# Mutating a nanobody against an anti-sigma factor

The target is an anti-sigma factor from Actinomycetota, or possibly one domain of it. The binder is a 116-residue nanobody.

Target sequence: MSEPVTLRFPAHASNVALARTTAATLAARLDFTIDQVEDARLAIDEAVSHLITGGDELITCSFTLSDTELRMVVTSTAEHAALPDPEGFGWIVMRALVDDVRAEDIDGLVTLTLLMRGLEPAGA

Starting nanobody: QLQLVESGGGLVQAGGSLRLSCTASGSISYYGWFRQGPGKEREFVAYIDLIEGEVYYADSVKGRFTISRDNAKNTLYLQMNSLKSEDTAVYYCAAHNEDLGGEDVWGKGTRVTVSS

In silico complex, binder last:
């Protein structure tokens, strides 16, 4: 199992671009299509944006590459952050762009997990 | 409080065009158009990140729909061309206000009906 690529930054909107660029770079390593790379960028954007506070809280993004799969895990140090609304803007966007998304409250901290799979190549 | 008001919906024949408008009463960072067809769940249509200027479209509308904005009027547009019957839906404008912890704001929707 490969080690994740990890970013940690203050929960400010100005830092979302860092996660976006990293997701795009890693998706490209998995031979994702251009559309999938853009989908990964928007999906991580929404996940991080859910956890923006403008305060001193820290957001951690962990990216794991496995075969043709990109796993993105986003959490913050903010206590009592709300789970995403299943009928909300960000949740609908994430669900449309990735193959699986989960939101969990772990010890009072919200964790978002996004999974994207590349297309398997057609037979040679 | 941020409020979003959609307009521009109506009845149109397949192959036709419509332009939807969404006017915001306040500051926003992210805008999107969503739709809900009969008996279906609400789905993503188009999205714009107003901070970075990035624009995204659902696969089902790429090449047919265009999102744009008029900063002076604080208004977001969705130009819908080459309309198909499957585009029939209530279209919603939605936004995040990042300063309020990412709370969603939704418009009341505007109905688009595409007849064959």

The target's site is mostly helical. It combines an acidic stretch, including D35, E38, D39, D45 and E46, with hydrophobic residues such as L42, F89, I92, V93 and L97.

Every structure and binding effect here is computed rather than measured. Each variant is made from the best design so far, called the template. Numbering is sequential along each chain and follows no antibody scheme.

## Y30L

Would Y30L disrupt binding to the target?

Prediction: Yes, it fares worse than the starting design. Leucine removes an aromatic ring and a hydroxyl from the binder's CDR1 loop. Neither design can be placed reliably on the target, so contacts cannot explain the loss.

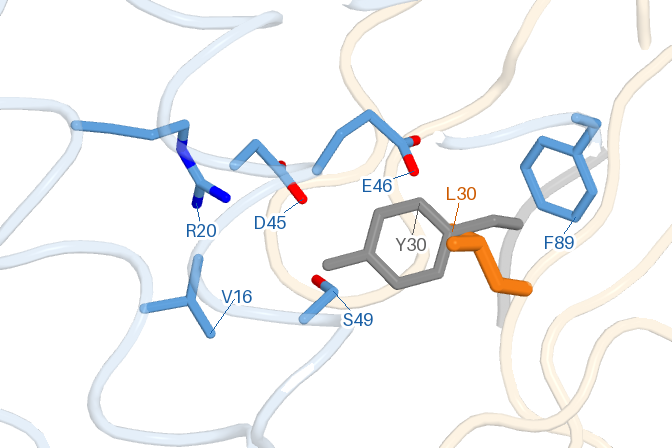
Y30L near target R20, D45, E46 and F89, with the old side chain gray, the new one orange and target residues blue. Here and below, any dashes link polar atoms that lie close in one sampled model; the text goes by what most predictions agree on, which may be fewer bonds.

## V55T/D99F

How does V55T/D99F compare with the template?

Prediction: It probably matches it. The binder gains a hydroxyl by CDR2 and trades an acid for a ring in CDR3, but its placement stays uncertain. Neither mutation is kept.

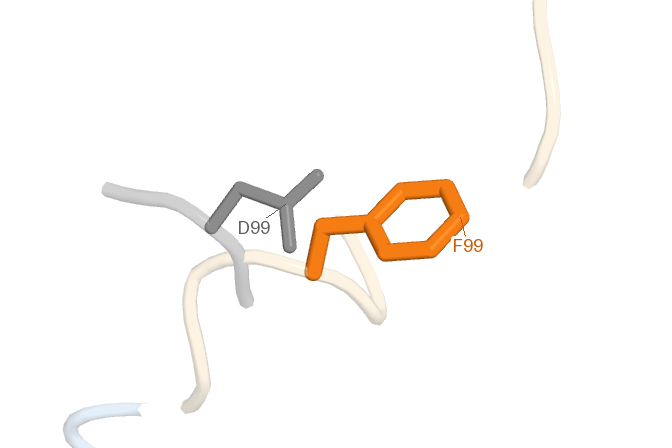
D99F, with no target residue near enough to draw.

## A95Y/G101N

Is A95Y/G101N a tighter or a looser binder than the template?

Prediction: Neither; expected affinity is about the same. Larger side chains at the base and middle of CDR3 still yield no dependable binding orientation. The starting design remains the template.

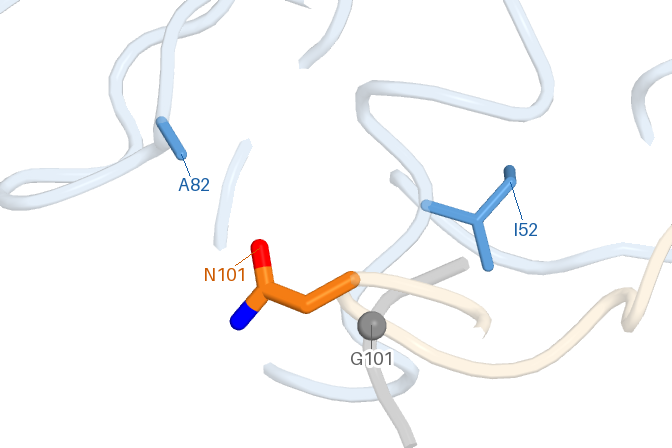
G101N with target I52 and A82.

## Y56L/E98H

Does Y56L/E98H help or hurt?

Prediction: It helps, and the binder now takes a defined position. Its H98, in CDR3, hydrogen-bonds to target D45, E46 and S49, while its L56, just past CDR2, rests against target L97. Removing a negative charge that faces acids plausibly relieves repulsion, though this pair alone cannot assign credit. The variant becomes the template.

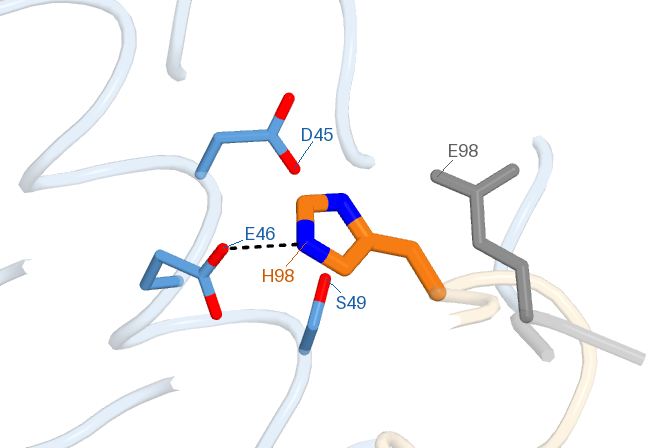
E98H with target D45, E46 and S49, the old binder overlaid on the new pose.

## Y30E/L56R

How does Y30E/L56R alter the interaction?

Prediction: It leaves it essentially unaltered. Binder position 30 loses its hydrogen bond to target D45 and sets a negative charge beside D45 and E46. Binder position 56 shifts from target L97 to E38 and L42. Arginine near this acidic surface may offset an unfavorable glutamate. The template stays.

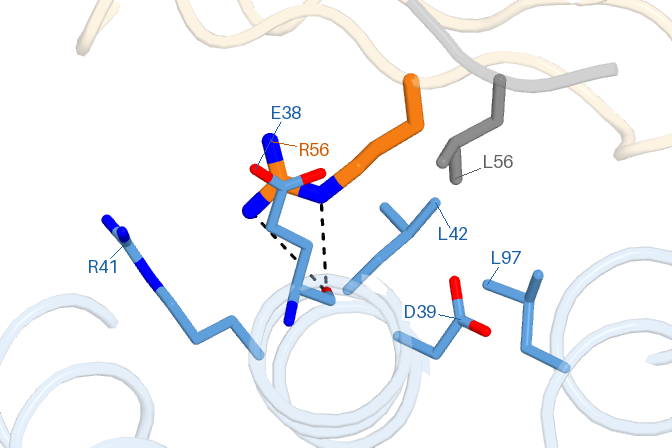
L56R with target E38, D39, R41, L42 and L97.

## D99F/L100G

Would D99F/L100G disrupt binding?

Prediction: No, it enhances modelled binding. Binder D99 only grazes target A13, whereas F99 nestles against A13, S49 and I52. Binder L100 has no lasting contact, but G100 forms a backbone-to-backbone hydrogen bond with target S49, and neighboring G101 does likewise with target H50.

Elsewhere, binder K62 gains a salt bridge to target D35, and binder E52 loses one to target R41. The ring may anchor CDR3 while glycine lets its backbone approach. Both mutations enter the template.

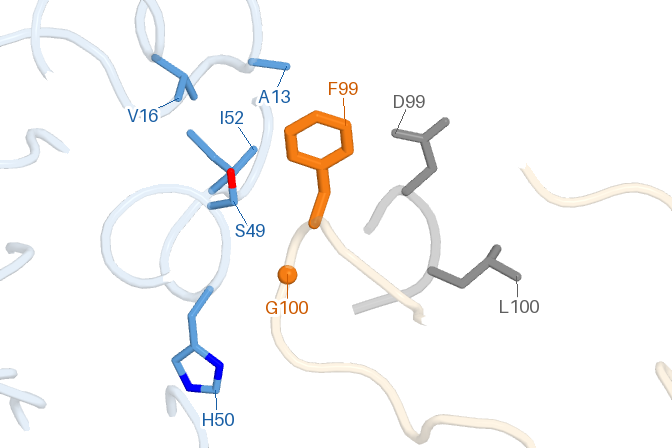
D99F/L100G with target A13, S49, H50 and I52, the old binder overlaid on the new pose.

## G100K

How does G100K perform against the template?

Prediction: It probably underperforms. Lysine finds no stable partner, the backbone bond to target S49 disappears, and binder H96 and H98 stop packing against target E46. This suggests that the loop's fit depends on glycine's small size or flexibility.

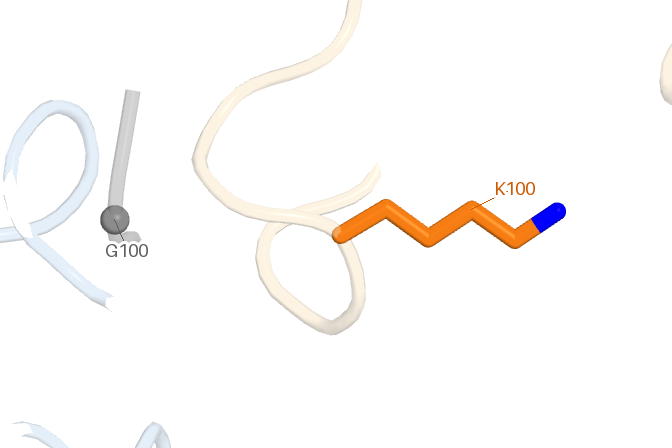
G100K, the old binder overlaid on the new pose, with no target residue near enough to draw.

## L56R/G100D

Does L56R/G100D bind more tightly or more loosely than the template?

Prediction: More loosely, as modelled. Binder R56 adds a salt bridge to target D39 while still touching L42 and L97, but binder D100 loses the backbone bond to target S49. The resemblance to G100K makes losing glycine the likelier cause.

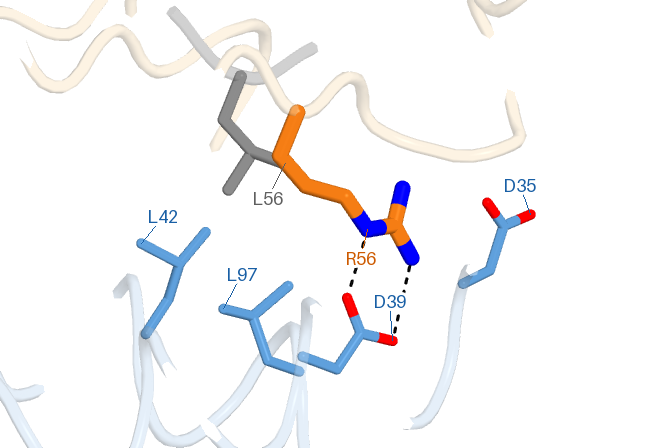
L56R with target D35, D39, L42 and L97.

## Y31I/H98Q

Does Y31I/H98Q help or hurt?

Prediction: It hurts. Binder Q98 keeps hydrogen bonds to target D45 and S49, but loses the bond to E46 and the packing against both acids. Binder position 31, in CDR1, only brushes target F89 either way. Glutamine may fit the acidic patch less well, although losing the tyrosine could also matter.

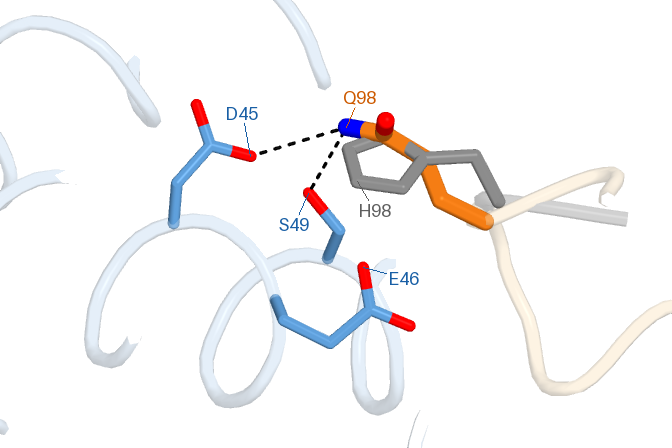
H98Q with target D45, E46 and S49.

## L56Y

What does L56Y do to the interaction?

Prediction: The interaction is enhanced. The restored tyrosine keeps contact with target L42 and exchanges L97 for E38. Its broad ring may cover this helix better, outweighing the lost backbone bond between binder G101 and target H50. This also suggests that E98H drives the gain in Y56L/E98H. Y56 joins the template.

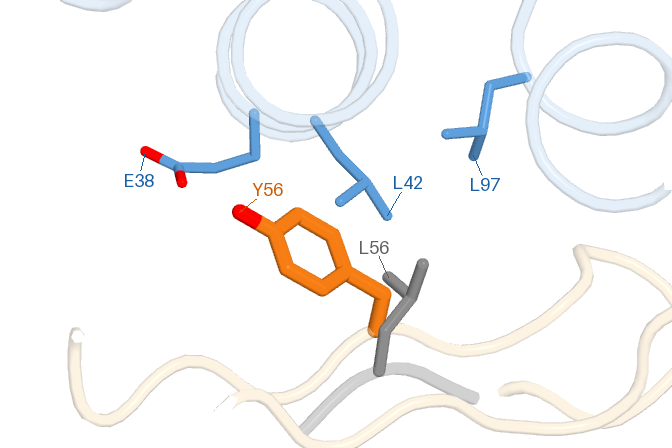
L56Y with target E38, L42 and L97.

## Y31N/Y56F

Would Y31N/Y56F disrupt binding?

Prediction: Yes, computed binding is severely disrupted. Local contacts hardly explain it: binder F56 still lies against target E38 and L42, and binder position 31 still skims target F89. Farther away, binder F44 leaves target V93, and binder H98 loses its hydrogen bond to target D45. Either the ring at 31 or the hydroxyl at 56 may help seat the binder.

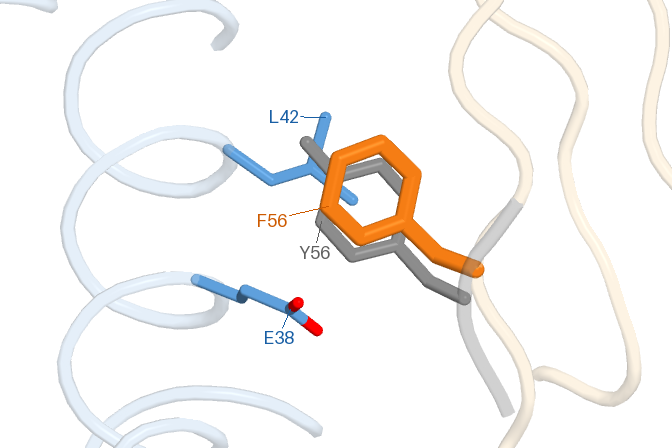
Y56F with target E38 and L42.

## G32R

How does G32R compare with the template?

Prediction: It probably falls far short. Binder G32, where CDR1 meets the framework, lies just within reach of target F89. With arginine, the binder has no reliable placement, possibly because a long, charged side chain takes the space that the target's ring needs.

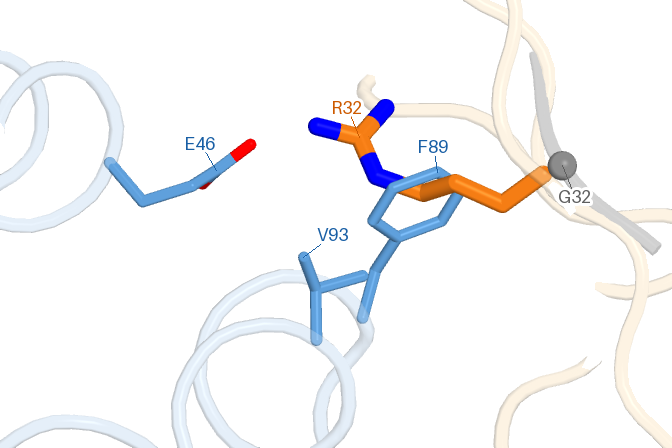
G32R with target E46, F89 and V93, the variant overlaid on the earlier design's pose.

## A94I

Is A94I a tighter or a looser binder than the template?

Prediction: It is expected to be much looser. Both side chains, at the foot of CDR3, touch target F89. With isoleucine, however, binder W106, F34 and Y56 lose their packing against target F89, V93 and E38, respectively. The branched side chain probably wedges the surfaces apart.

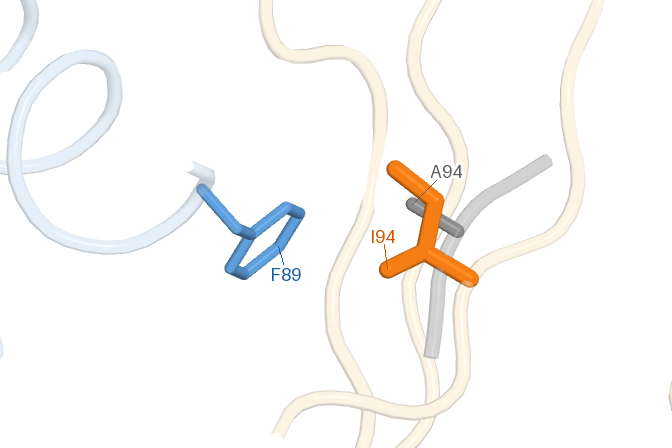
A94I with target F89.

## G32N/G100L

Does G32N/G100L help or hurt?

Prediction: It hurts greatly, and the binder no longer settles into a clear position. One replaced glycine borders target F89, and the other bonds to the backbone of target S49. Other side chains fare poorly at each position, so both mutations may contribute.

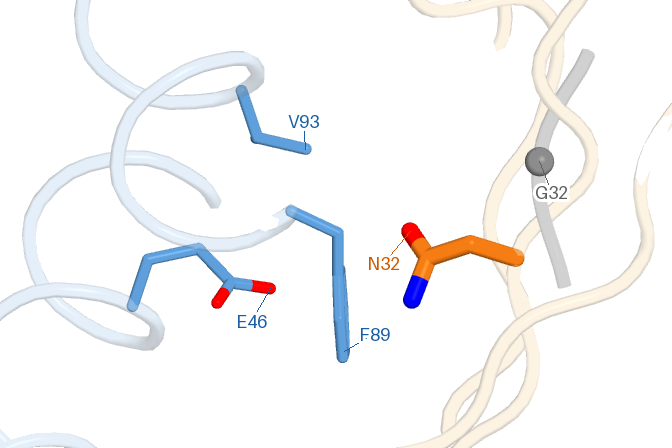
G32N with target E46, F89 and V93.

## Y31A/H96T

How does Y31A/H96T change the interaction?

Prediction: The interaction is diminished. Binder H96, in CDR3, hydrogen-bonds to target E46 and lies against both E46 and F89; threonine retains only the F89 contact. Binder position 31 remains marginal to the interface. Losing hold of target E46 is a plausible cause, but the two mutations are not separated.

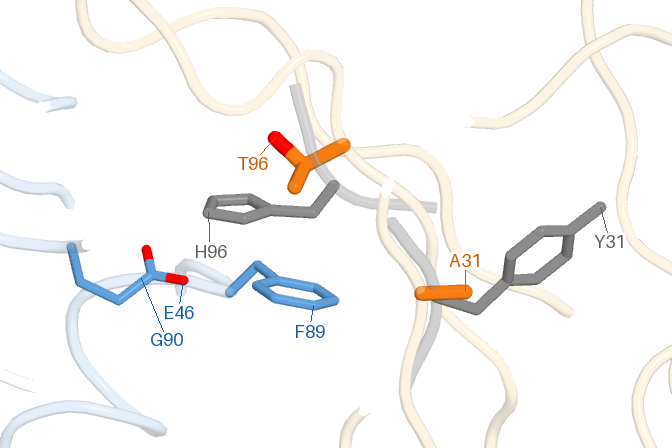
Y31A/H96T with target E46, F89 and G90.

## H96F/H98K

Would H96F/H98K disrupt binding?

Prediction: Yes, modelled binding drops sharply. Binder F96 still touches target E46 and F89, but its ring cannot donate the hydrogen bond to E46. Binder K98 replaces histidine's hydrogen bonds to target D45 and S49 with a salt bridge to D45. Covering the target's E46 carboxylate with a nonpolar ring may be costly, even though binder Y47 now bonds to it.

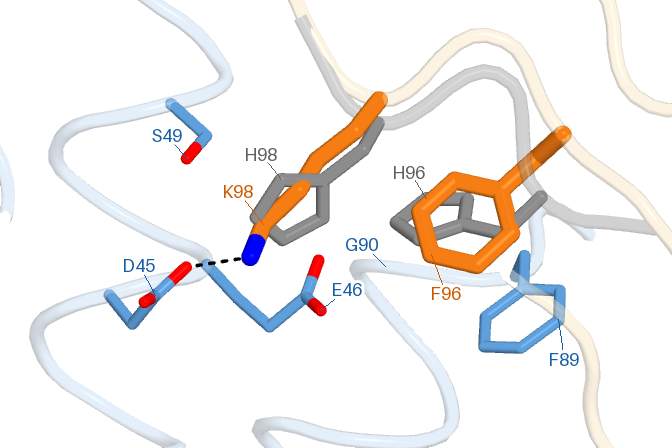
H96F/H98K with target D45, E46, S49 and F89.

## H98K

How does H98K alone compare with the template?

Prediction: It probably outperforms it by a wide margin. Lysine gives up histidine's hydrogen bonds and its packing against target E46, but forms a salt bridge with D45 and stays against S49. A full positive charge seems to suit this acidic patch better.

Binder Y56 also gains a hydrogen bond to target R41, and binder G100 a backbone bond to target I52. H98K is kept, and the contrast singles out H96F as the harmful mutation in the previous pair.

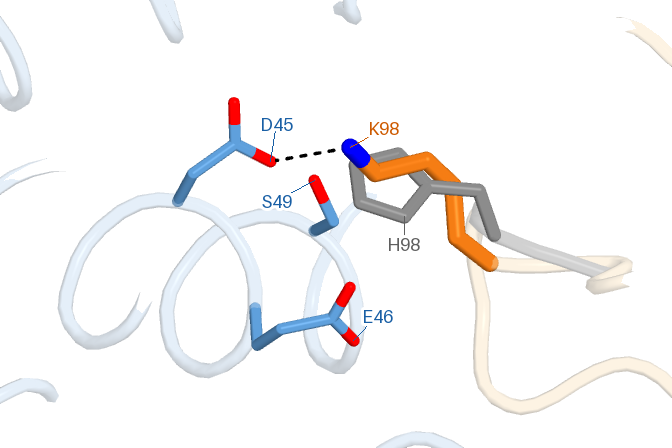
H98K with target D45, E46 and S49.

## Which design ranks highest?

The best design carries E98K/D99F/L100G relative to the start and is predicted to bind far better, with a confidently modelled interface.

Final nanobody: QLQLVESGGGLVQAGGSLRLSCTASGSISYYGWFRQGPGKEREFVAYIDLIEGEVYYADSVKGRFTISRDNAKNTLYLQMNSLKSEDTAVYYCAAHNKFGGGEDVWGKGTRVTVSS

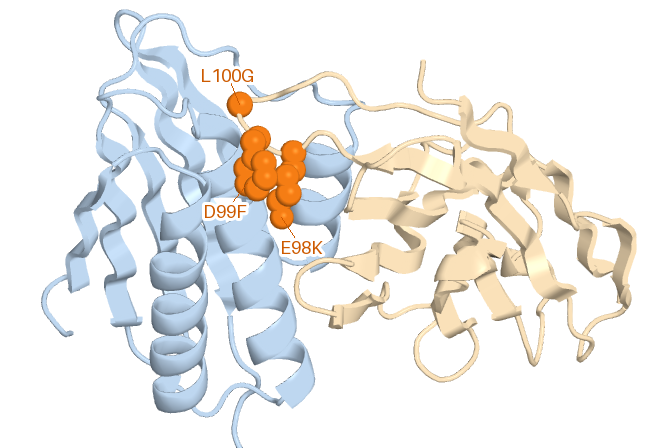
The whole final complex, with the target pale blue, the binder pale orange and side chains that differ from the start as orange spheres.

## What does this target want from a binder?

The predictions favor a CDR3 that complements the acidic helix: a hydrogen-bonding histidine at 96 for target E46, and a positive lysine at 98 for target D45. They also favor phenylalanine at 99 together with glycine at 100, which lay a ring against target A13 and I52 and pair the loop's backbone with the target's. Binder position 56 does better with tyrosine than leucine against target E38, R41 and L42.

Around target F89, the predictions favor small binder residues, G32 and A94, alongside the aromatic F34, Y47 and W106. Binder Y31 seems worth keeping despite its slight contact, since every variant replacing it ranks lower, though always with a second mutation.

The changes to avoid in the binder are added bulk at 32 or 94, replacing glycine at 100, and losing the side-chain hydrogen bond at 96. A new salt bridge elsewhere does not rescue the variants that pair one with such a change.